# Tuning a minibinder against a plant 14-3-3 protein

The target was a 14-3-3 domain-containing protein from Euphyllophyta, a major group of vascular plants. The sequence used may represent just one domain of it.

Target sequence: MEDPSRDANVYMAKLAEQAERYEEMVDYMEKVVKCSGEELTVEERNLLSVAYKNIVGSRRASWRIVSSIEQKEESKGNDEHVGLIRDYRIKVEGELSNICQNILSLLDSHLIPSAASHESKVFYLKMKGDYHRYLAEFKTGAERKEAAENTLLAYKSAQVIYFFYIMYMLLL

Starting binder, 65 residues: DDEDDFDDEDFEELEELIDEYDKLEKELAPIVKKKGGKKKNTKEILKLLRELEKIIVKMLKVFDR

Modelled complex:
């Protein structure tokens, strides 16, 4: 590999994973994604996926807990507490929106355009569907419908490519 | 804003279909990758591909109201 900063970022992403510092792991892998126009290796792709799954997963878990507590305080009539909890839930939702927007932007601007193989395209399109699905978990109204539609479109796109690839492989 | 266009029941149905899709894909992937398995397992592979396509059609119908 002729780019030492790419190798260093991959090494640091692995180190951050071992240290359970997933926000930093994401930062290192974003640098890898933006470093050149070249496709990620399978290892690099998996590191990016693991990093984002950890940071989004922790916020999804937080959101479920905060939402559950909000419902309990609402049923008790604790209006002052409900106001505090709602503000905190909105803060967590803001973090979820930012995380999902960041990875969806990387997928749309770098990862999907640079994917050469059917396997890589399918991987990234399913990933795109997953992060739109995570938006739909807490969004409401028109934003929820939009996120759910984007989930479907990404899964449909991945399935078309997967079907074509497997049919091609069967004819060989 | 019309909340009835994509309500909680619609989202739950979509989530269930995504779960079914993921389970079938996990079943299909190793069969496709087996050495010599593609030729022996063509019928099973085609069956699972048709099932995956049916799930996508069901997902489309959630929005077709």
């Amino acid at each position: 590999m002729e780019d030492p900063s790419r190798d260093a970022n991959v090494y640091m992403a692995k180190l951050a994973e071992q240290a359970e510092r997933y926000e930093e792991m994401v930062d290192y892998m974003e640098k890898v994604v933006k470093c050149s126009g070249e496709e990620l290796t399978v290892e690099e792709r998996n590191l990016l996926s693991v990093a984002y799954k950890n940071i989004v997963g922790s916020r999804r878990a937080s959101w479920r807990i905060v939402s559950s507590i909000e419902q309990k305080e609402e049923s008790k009539g604790n209006d002052e507490h409900v106001g505090l909890i709602r503000d905190y839930r909105i803060k967590v939702e803001g973090e979820l929106s930012n995380i999902c927007q960041n990875i969806l932007s990387l997928l749309d601007s770098h990862l999907i355009p640079s994917a050469a193989s059917h396997e890589s395209k399918v991987f990234y399109l399913k990933m795109k569907g997953d992060y739109h699905r995570y938006l739909a978990e807490f969004k409401t109204g028109a934003e929820r419908k939009e996120a759910a539609e984007n989930t479907l479109l990404a899964y449909k796109s991945a399935q078309v490519i997967y079907f074509f690839y497997i049919m091609y492989m069967l004819l060989l | 804003d019309d909340e009835d266009d994509f309500d909680d029941e619609d989202f739950e149905e979509l989530e269930e279909l995504i779960d079914e899709y993921d389970k079938l894909e996990k079943e299909l992937a190793p069969i496709v990758k087996k050495k010599g398995g593609k030729k022996k397992n063509t019928k099973e592979i085609l069956k699972l591909l048709r099932e995956l396509e049916k799930i996508i059609v069901k997902m489309l119908k959630v929005f077709d109201r």

The site was a mostly helical surface, running from a charged region around target R133, E137, R144 and K145, past A148, L152 and Y155, to a hydrophobic patch at F163, I166, M167 and L170. The binder covered it with an acidic N-terminal loop and two helices.

All structures and effects described here were computed, with each predicted complex judged at its interface, and none was measured. Each round mutated the best design so far and was compared with it.

## Round 1: E3R

E3R, in the binder's N-terminal loop, had a positive predicted effect and was carried forward. Neither the glutamate nor the arginine made a consistent contact with the target, so the contacts did not explain the gain. Easing the repulsion within this very acidic loop is one possible reason.

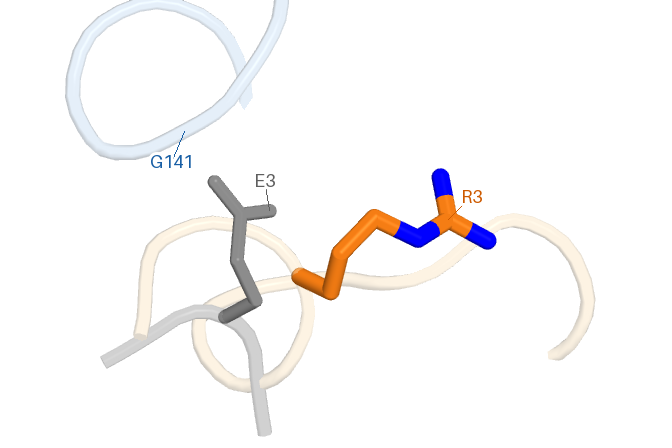
E3R near target G141, with the old side chain in gray, the new one in orange and the target in blue. Dashes in these pictures mark polar contacts in a single prediction; the discussion ignores those that don't recur across predictions.

## Round 2: L49M

With L49M in helix 2, the binder was more likely to bind, by the model, and the mutation was kept. Leucine had rested against target F163 and I166. Methionine held both and also reached M167, while binder L52 gained contact with F163 and binder K38 with target M169. The longer, more flexible side chain probably fitted this hydrophobic patch more fully.

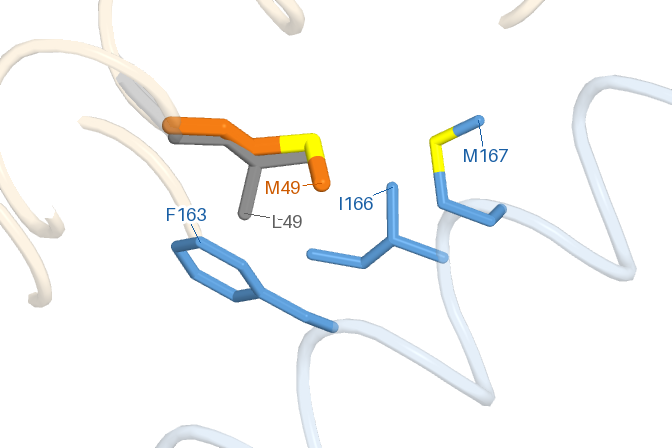
L49M with target F163, I166 and M167.

## Round 3: I18L

The predicted effect of I18L, in helix 1, was neutral, so isoleucine stayed. Leucine added target R133 and T151 to the existing contact with Y155, and binder D19 and D22 formed salt bridges with R133. However, binder F11 lost target E137, binder E15 lost R133, and binder Y21 traded packing against target Q159 for a hydrogen bond. The gains and losses may have cancelled.

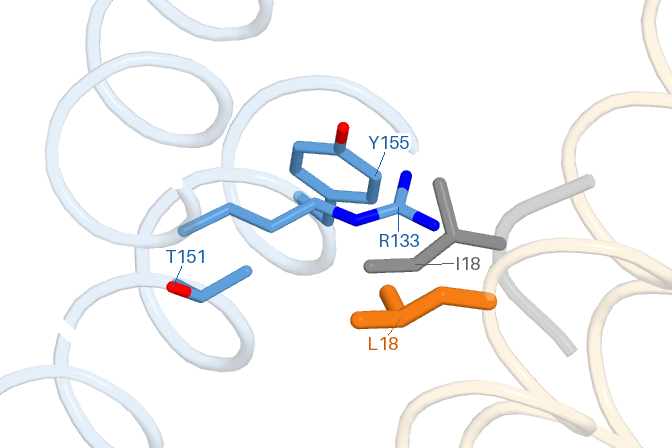
I18L with target R133, T151 and Y155.

## Round 4: F6Y

F6Y, in the N-terminal loop, had a strongly negative predicted effect and was discarded. Like phenylalanine, tyrosine lay against target K145 and A148, and it even added a backbone hydrogen bond to R144. These contacts did not account for the drop. The extra hydroxyl may have been too bulky, or costly to bury without a partner.

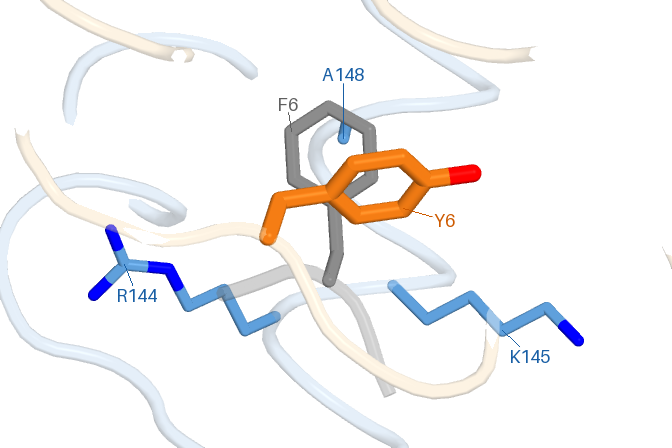
F6Y with target R144, K145 and A148.

## Round 5: D5Y

D5Y left the predicted likelihood of binding about the same and was not adopted. This loop aspartate had formed a salt bridge with target K145 in the starting design, but by now had no lasting contact. Tyrosine only grazed target G141 and K145, probably burying too little of its ring to matter.

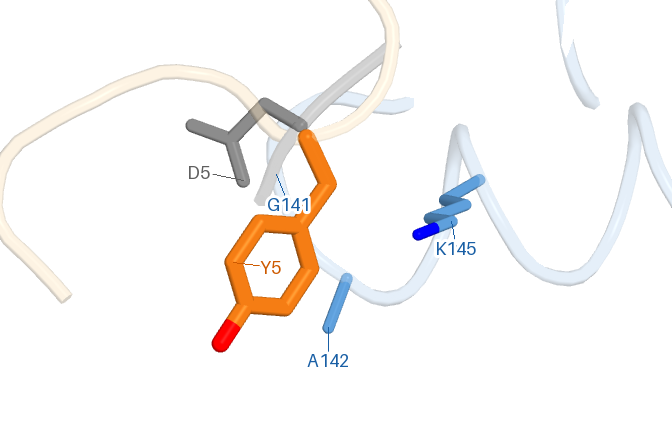
D5Y with target G141, A142 and K145.

## Round 6: Y21F

By the model, Y21F made the binder less likely to bind, and tyrosine was retained. Either ring at this helix 1 position sat against target Y155 and Q159, so packing did not explain the loss. Tyrosine did hydrogen-bond to Q159 in some other modelled complexes, which suggests that its hydroxyl suited these partly polar surroundings.

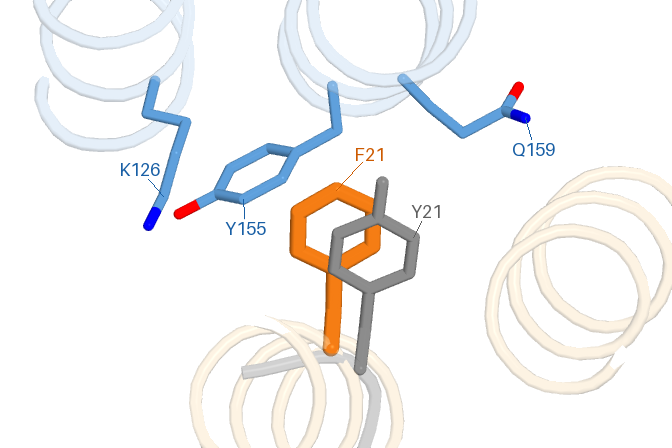
Y21F with target K126, Y155 and Q159.

## Round 7: F6M

The predicted effect of F6M was negative, and the mutation was set aside. Methionine kept the loop's contact with target A148 and gained a backbone hydrogen bond to R144, but lost the packing against K145, which binder F63 picked up. In this setting, the slimmer side chain seemed to cover the surface less well than the ring had.

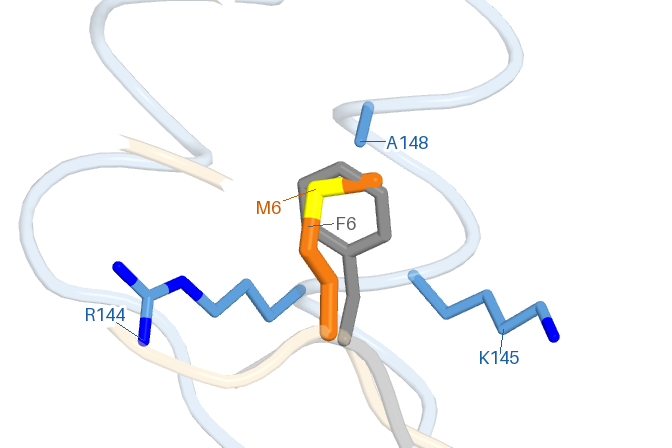
F6M with target R144, K145 and A148.

## Round 8: E53T

E53T, in helix 2, made no appreciable predicted difference, so glutamate remained. It had only brushed target F163, and threonine was similarly light on Q159 and F163. With so little surface engaged, the residue's charge and length apparently mattered little.

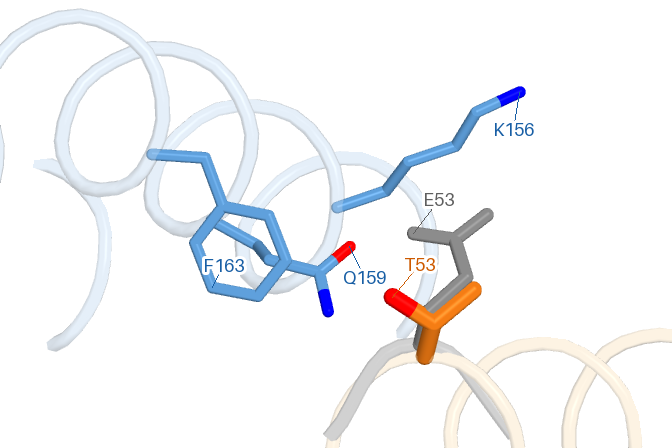
E53T with target K156, Q159 and F163.

## Round 9: F63V

F63V, at the end of helix 2, gave a design more likely to bind, by the model, and it became the best design so far. Valine met the same target residues as phenylalanine, A148, E149 and L152, while binder I56 gained contact with target Y155. A compact hydrophobic side chain may have let the helix settle more comfortably against the target.

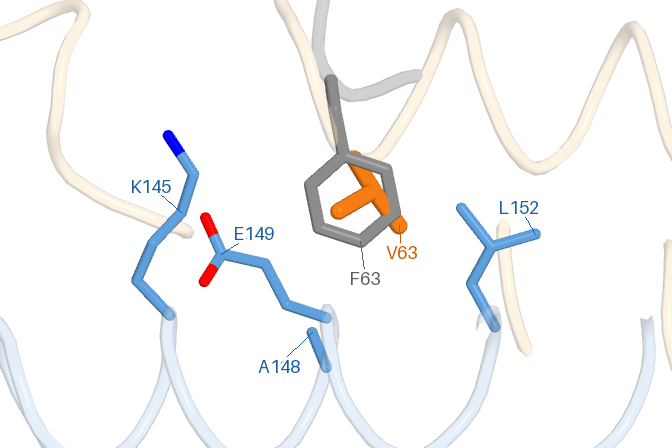
F63V with target K145, A148, E149 and L152.

## Round 10: F6M

Tried with V63 in place, F6M had a neutral predicted effect and was not kept. This time methionine matched phenylalanine's contacts with target R144, K145 and A148. Binder D5 gained contact with target G141, while binder F11 lost R133. The contrast with round 7 suggests that positions 6 and 63, which both met target A148, influenced each other.

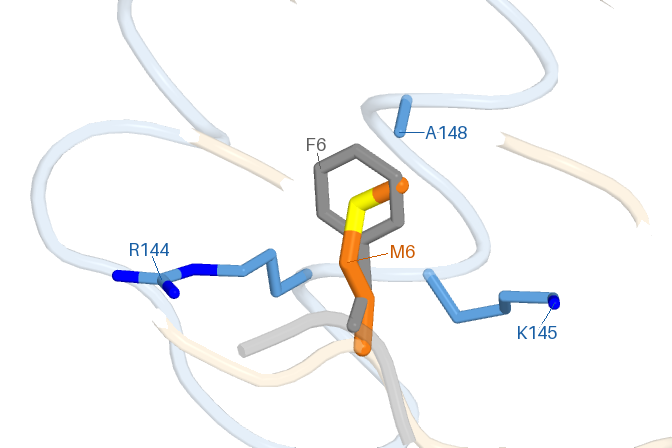
F6M with target R144, K145 and A148.

## Round 11: F6M + L60E

Together, F6M + L60E had a positive predicted effect, and both were carried forward. In helix 2, E60 preserved leucine's contact with target L152 and added a salt bridge to K156. Glutamate can do both, using its methylene groups for packing and its charged tip for pairing.

In the loop, M6 kept the contacts with target R144, K145 and A148 and formed a backbone-to-backbone hydrogen bond with G141. Binder D5 and D7 gained hydrogen bonds to target A142 and R144, respectively, although binder F11 lost target R133, and binder Y21 and I56 lost Y155. Since F6M alone had been neutral, L60E probably contributed, but whether it needed methionine alongside it was not tested.

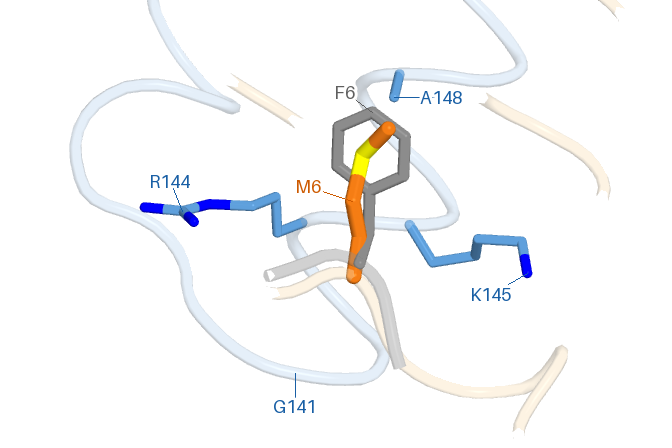
F6M with target G141, R144, K145 and A148.

## Round 12: K61E

Reversing a charge in helix 2 with K61E left the prediction essentially unchanged, and lysine stayed. Neither side chain engaged the target. Unlike its neighbour at position 60, this glutamate found no partner across the interface.

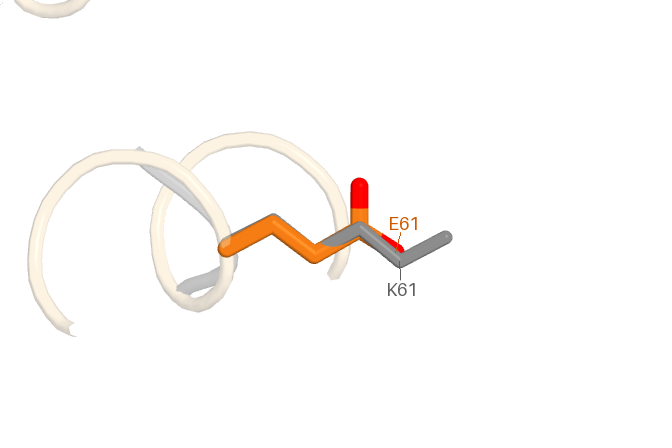
K61E, with no target residue near enough to be drawn.

## Round 13: E25F + E51Q

By the model, E25F + E51Q was about as likely to bind as the best design so far, and neither mutation was adopted. In helix 1, phenylalanine gave up the salt bridge to target K126 but lay against V122, K126 and Y162. Position 51, in helix 2, made no stable target contact in either form.

Elsewhere, binder D19 paired with target R133 and binder Y21 regained Y155. Against that, binder D22 approached the like-charged target D130, and binder L52 lost its backbone hydrogen bond to Q159. These shifts may have balanced out.

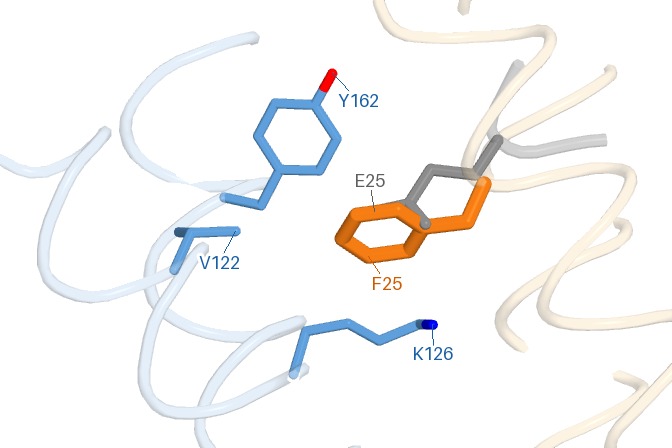
E25F with target V122, K126 and Y162.

## Round 14: D4M + E25D

The predicted effect of D4M + E25D was negligible, and the pair was dropped. In the loop, methionine skimmed target G141, A142 and K145 just as aspartate had. At position 25, the shorter aspartate kept the salt bridge to target K126 but lost the packing against it, at no evident cost to the pair.

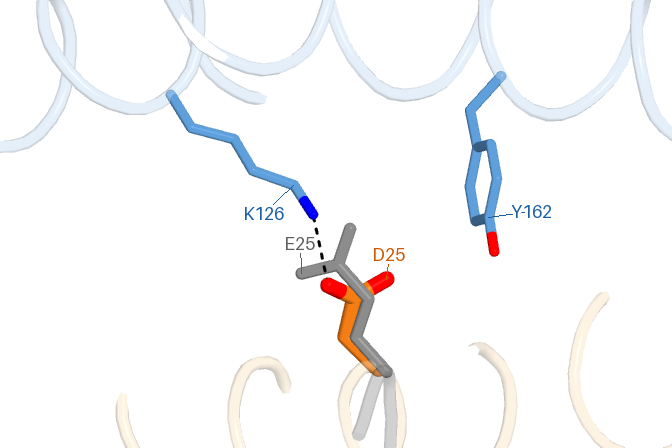
E25D with target K126 and Y162.

## Round 15: E25K

E25K was also neutral in the model, so E25 remained. Lysine lost the salt bridge to target K126 and only grazed V122 and Y162. Binder D19 gained a salt bridge to target R133 and binder L28 met Y162, while binder L52 and E53 lost contacts with target Q159 and F163, respectively. Since even a charge reversal was tolerated, the bridge from position 25 seemed dispensable.

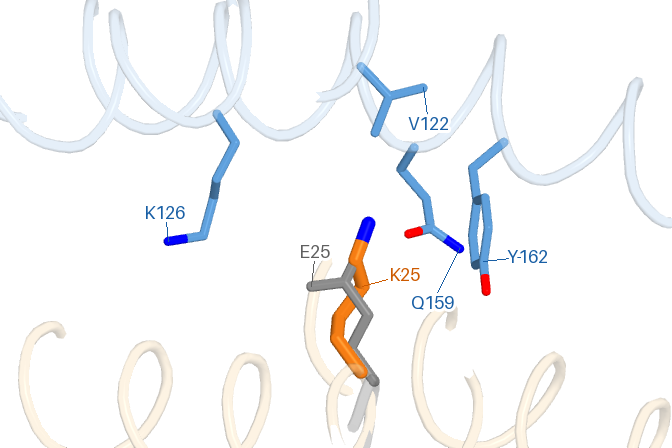
E25K with target V122, K126, Q159 and Y162.

## Round 16: V63A

V63A left the binder less likely to bind, by the model, and valine was kept. Alanine retained the backbone hydrogen bond to target K145 but no longer reached A148, E149 or L152. Taken with round 9, this suggests a preferred size at the end of helix 2, with phenylalanine too large and alanine too small.

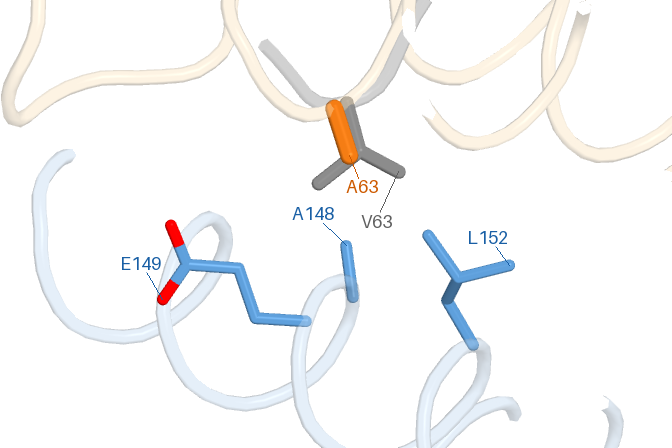
V63A with target A148, E149 and L152.

## Round 17: M6E

The predicted effect of M6E was strongly negative, and methionine stayed. Glutamate lost the packing against target R144, K145 and A148, along with the backbone hydrogen bond to G141. Binder D5 let go of G141 and A142, and binder Y21 lost its hydrogen bond to target Q159. New helix 1 contacts with target R133, Y155 and Y162 did not compensate.

An acid might seem a natural partner for arginine and lysine. Position 6, however, appeared to use their nonpolar stems, a surface poorly suited to a charged group.

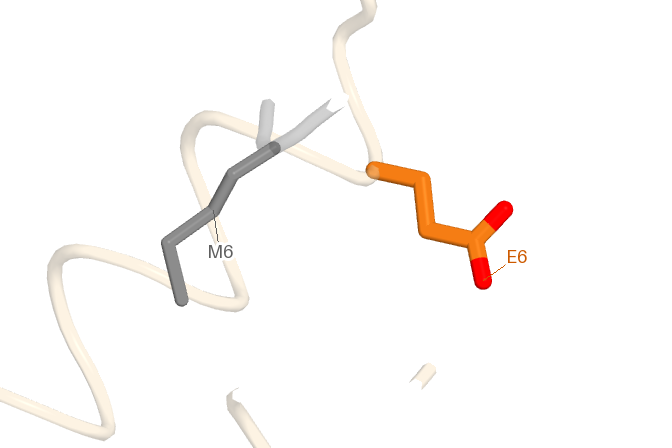
M6E, with the old binder laid onto the new pose and no target residue near enough to be drawn.

## Round 18: D4A

Trimming the loop with D4A had no clear predicted effect, and aspartate was retained. It had been in only glancing contact with target G141, A142 and K145, and alanine still brushed A142 and K145. As round 14 had hinted, this side chain seemed to contribute little.

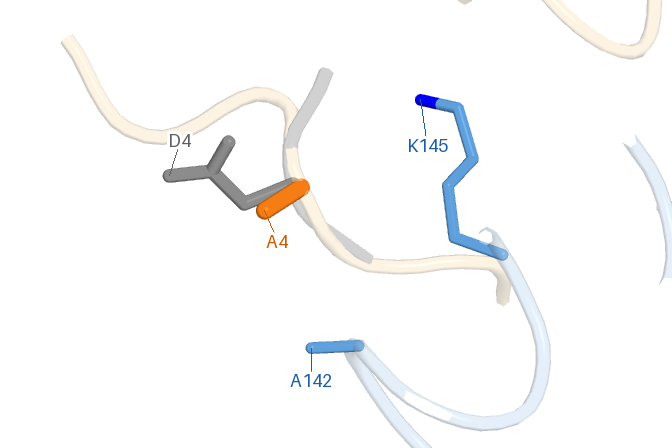
D4A with target A142 and K145.

## Round 19: R3K

With R3K, the modelled chance of binding held steady, so arginine stayed. Both loop residues made a backbone hydrogen bond to target K145, an interaction that does not require a particular side chain. Binder E25 lost its packing against target K126 without evident cost. Either positive residue appeared acceptable at position 3.

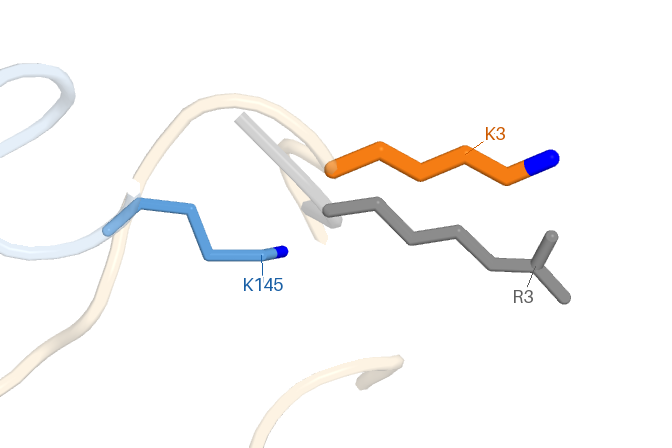
R3K with target K145.

## The final design

The best design overall came from round 11 and carried E3R + F6M + L49M + L60E + F63V. By the model, it was far more likely to bind than the starting design, and its interface was predicted with confidence.

Final sequence: DDRDDMDDEDFEELEELIDEYDKLEKELAPIVKKKGGKKKNTKEILKLMRELEKIIVKMEKVVDR

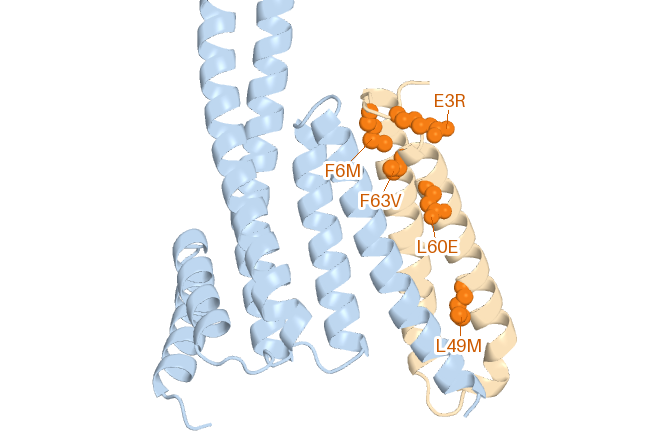
The whole final complex, with the target in pale blue, the binder in pale orange and the side chains that differ from the start as orange spheres.

## What this target wants from a binder

The predictions favored well-fitted nonpolar side chains around target A148. Binder position 6 was best served by phenylalanine or, once V63 was present, methionine, and position 63 by a medium-sized residue such as valine. At the other end of the site, the model preferred methionine at position 49 against target F163, I166 and M167. Binder F11, L14, V32, I45, I56 and M59 also supplied hydrophobic contacts, although none was varied.

Among polar groups, the predictions favored tyrosine at position 21, beside target Q159. They also favored glutamate at position 60, between target L152 and K156, at least together with M6. Arginine beat glutamate at position 3, and lysine did about as well as arginine. Binder D8, E15 and D22 formed salt bridges with target R144, R133 and K126, respectively, but were never mutated.

The changes to avoid, by the model, were tyrosine or glutamate at position 6, alanine or a return to phenylalanine at position 63, and removal of the hydroxyl at position 21. The substitutions tried at positions 4, 5, 18, 25, 51, 53 and 61 made little predicted difference.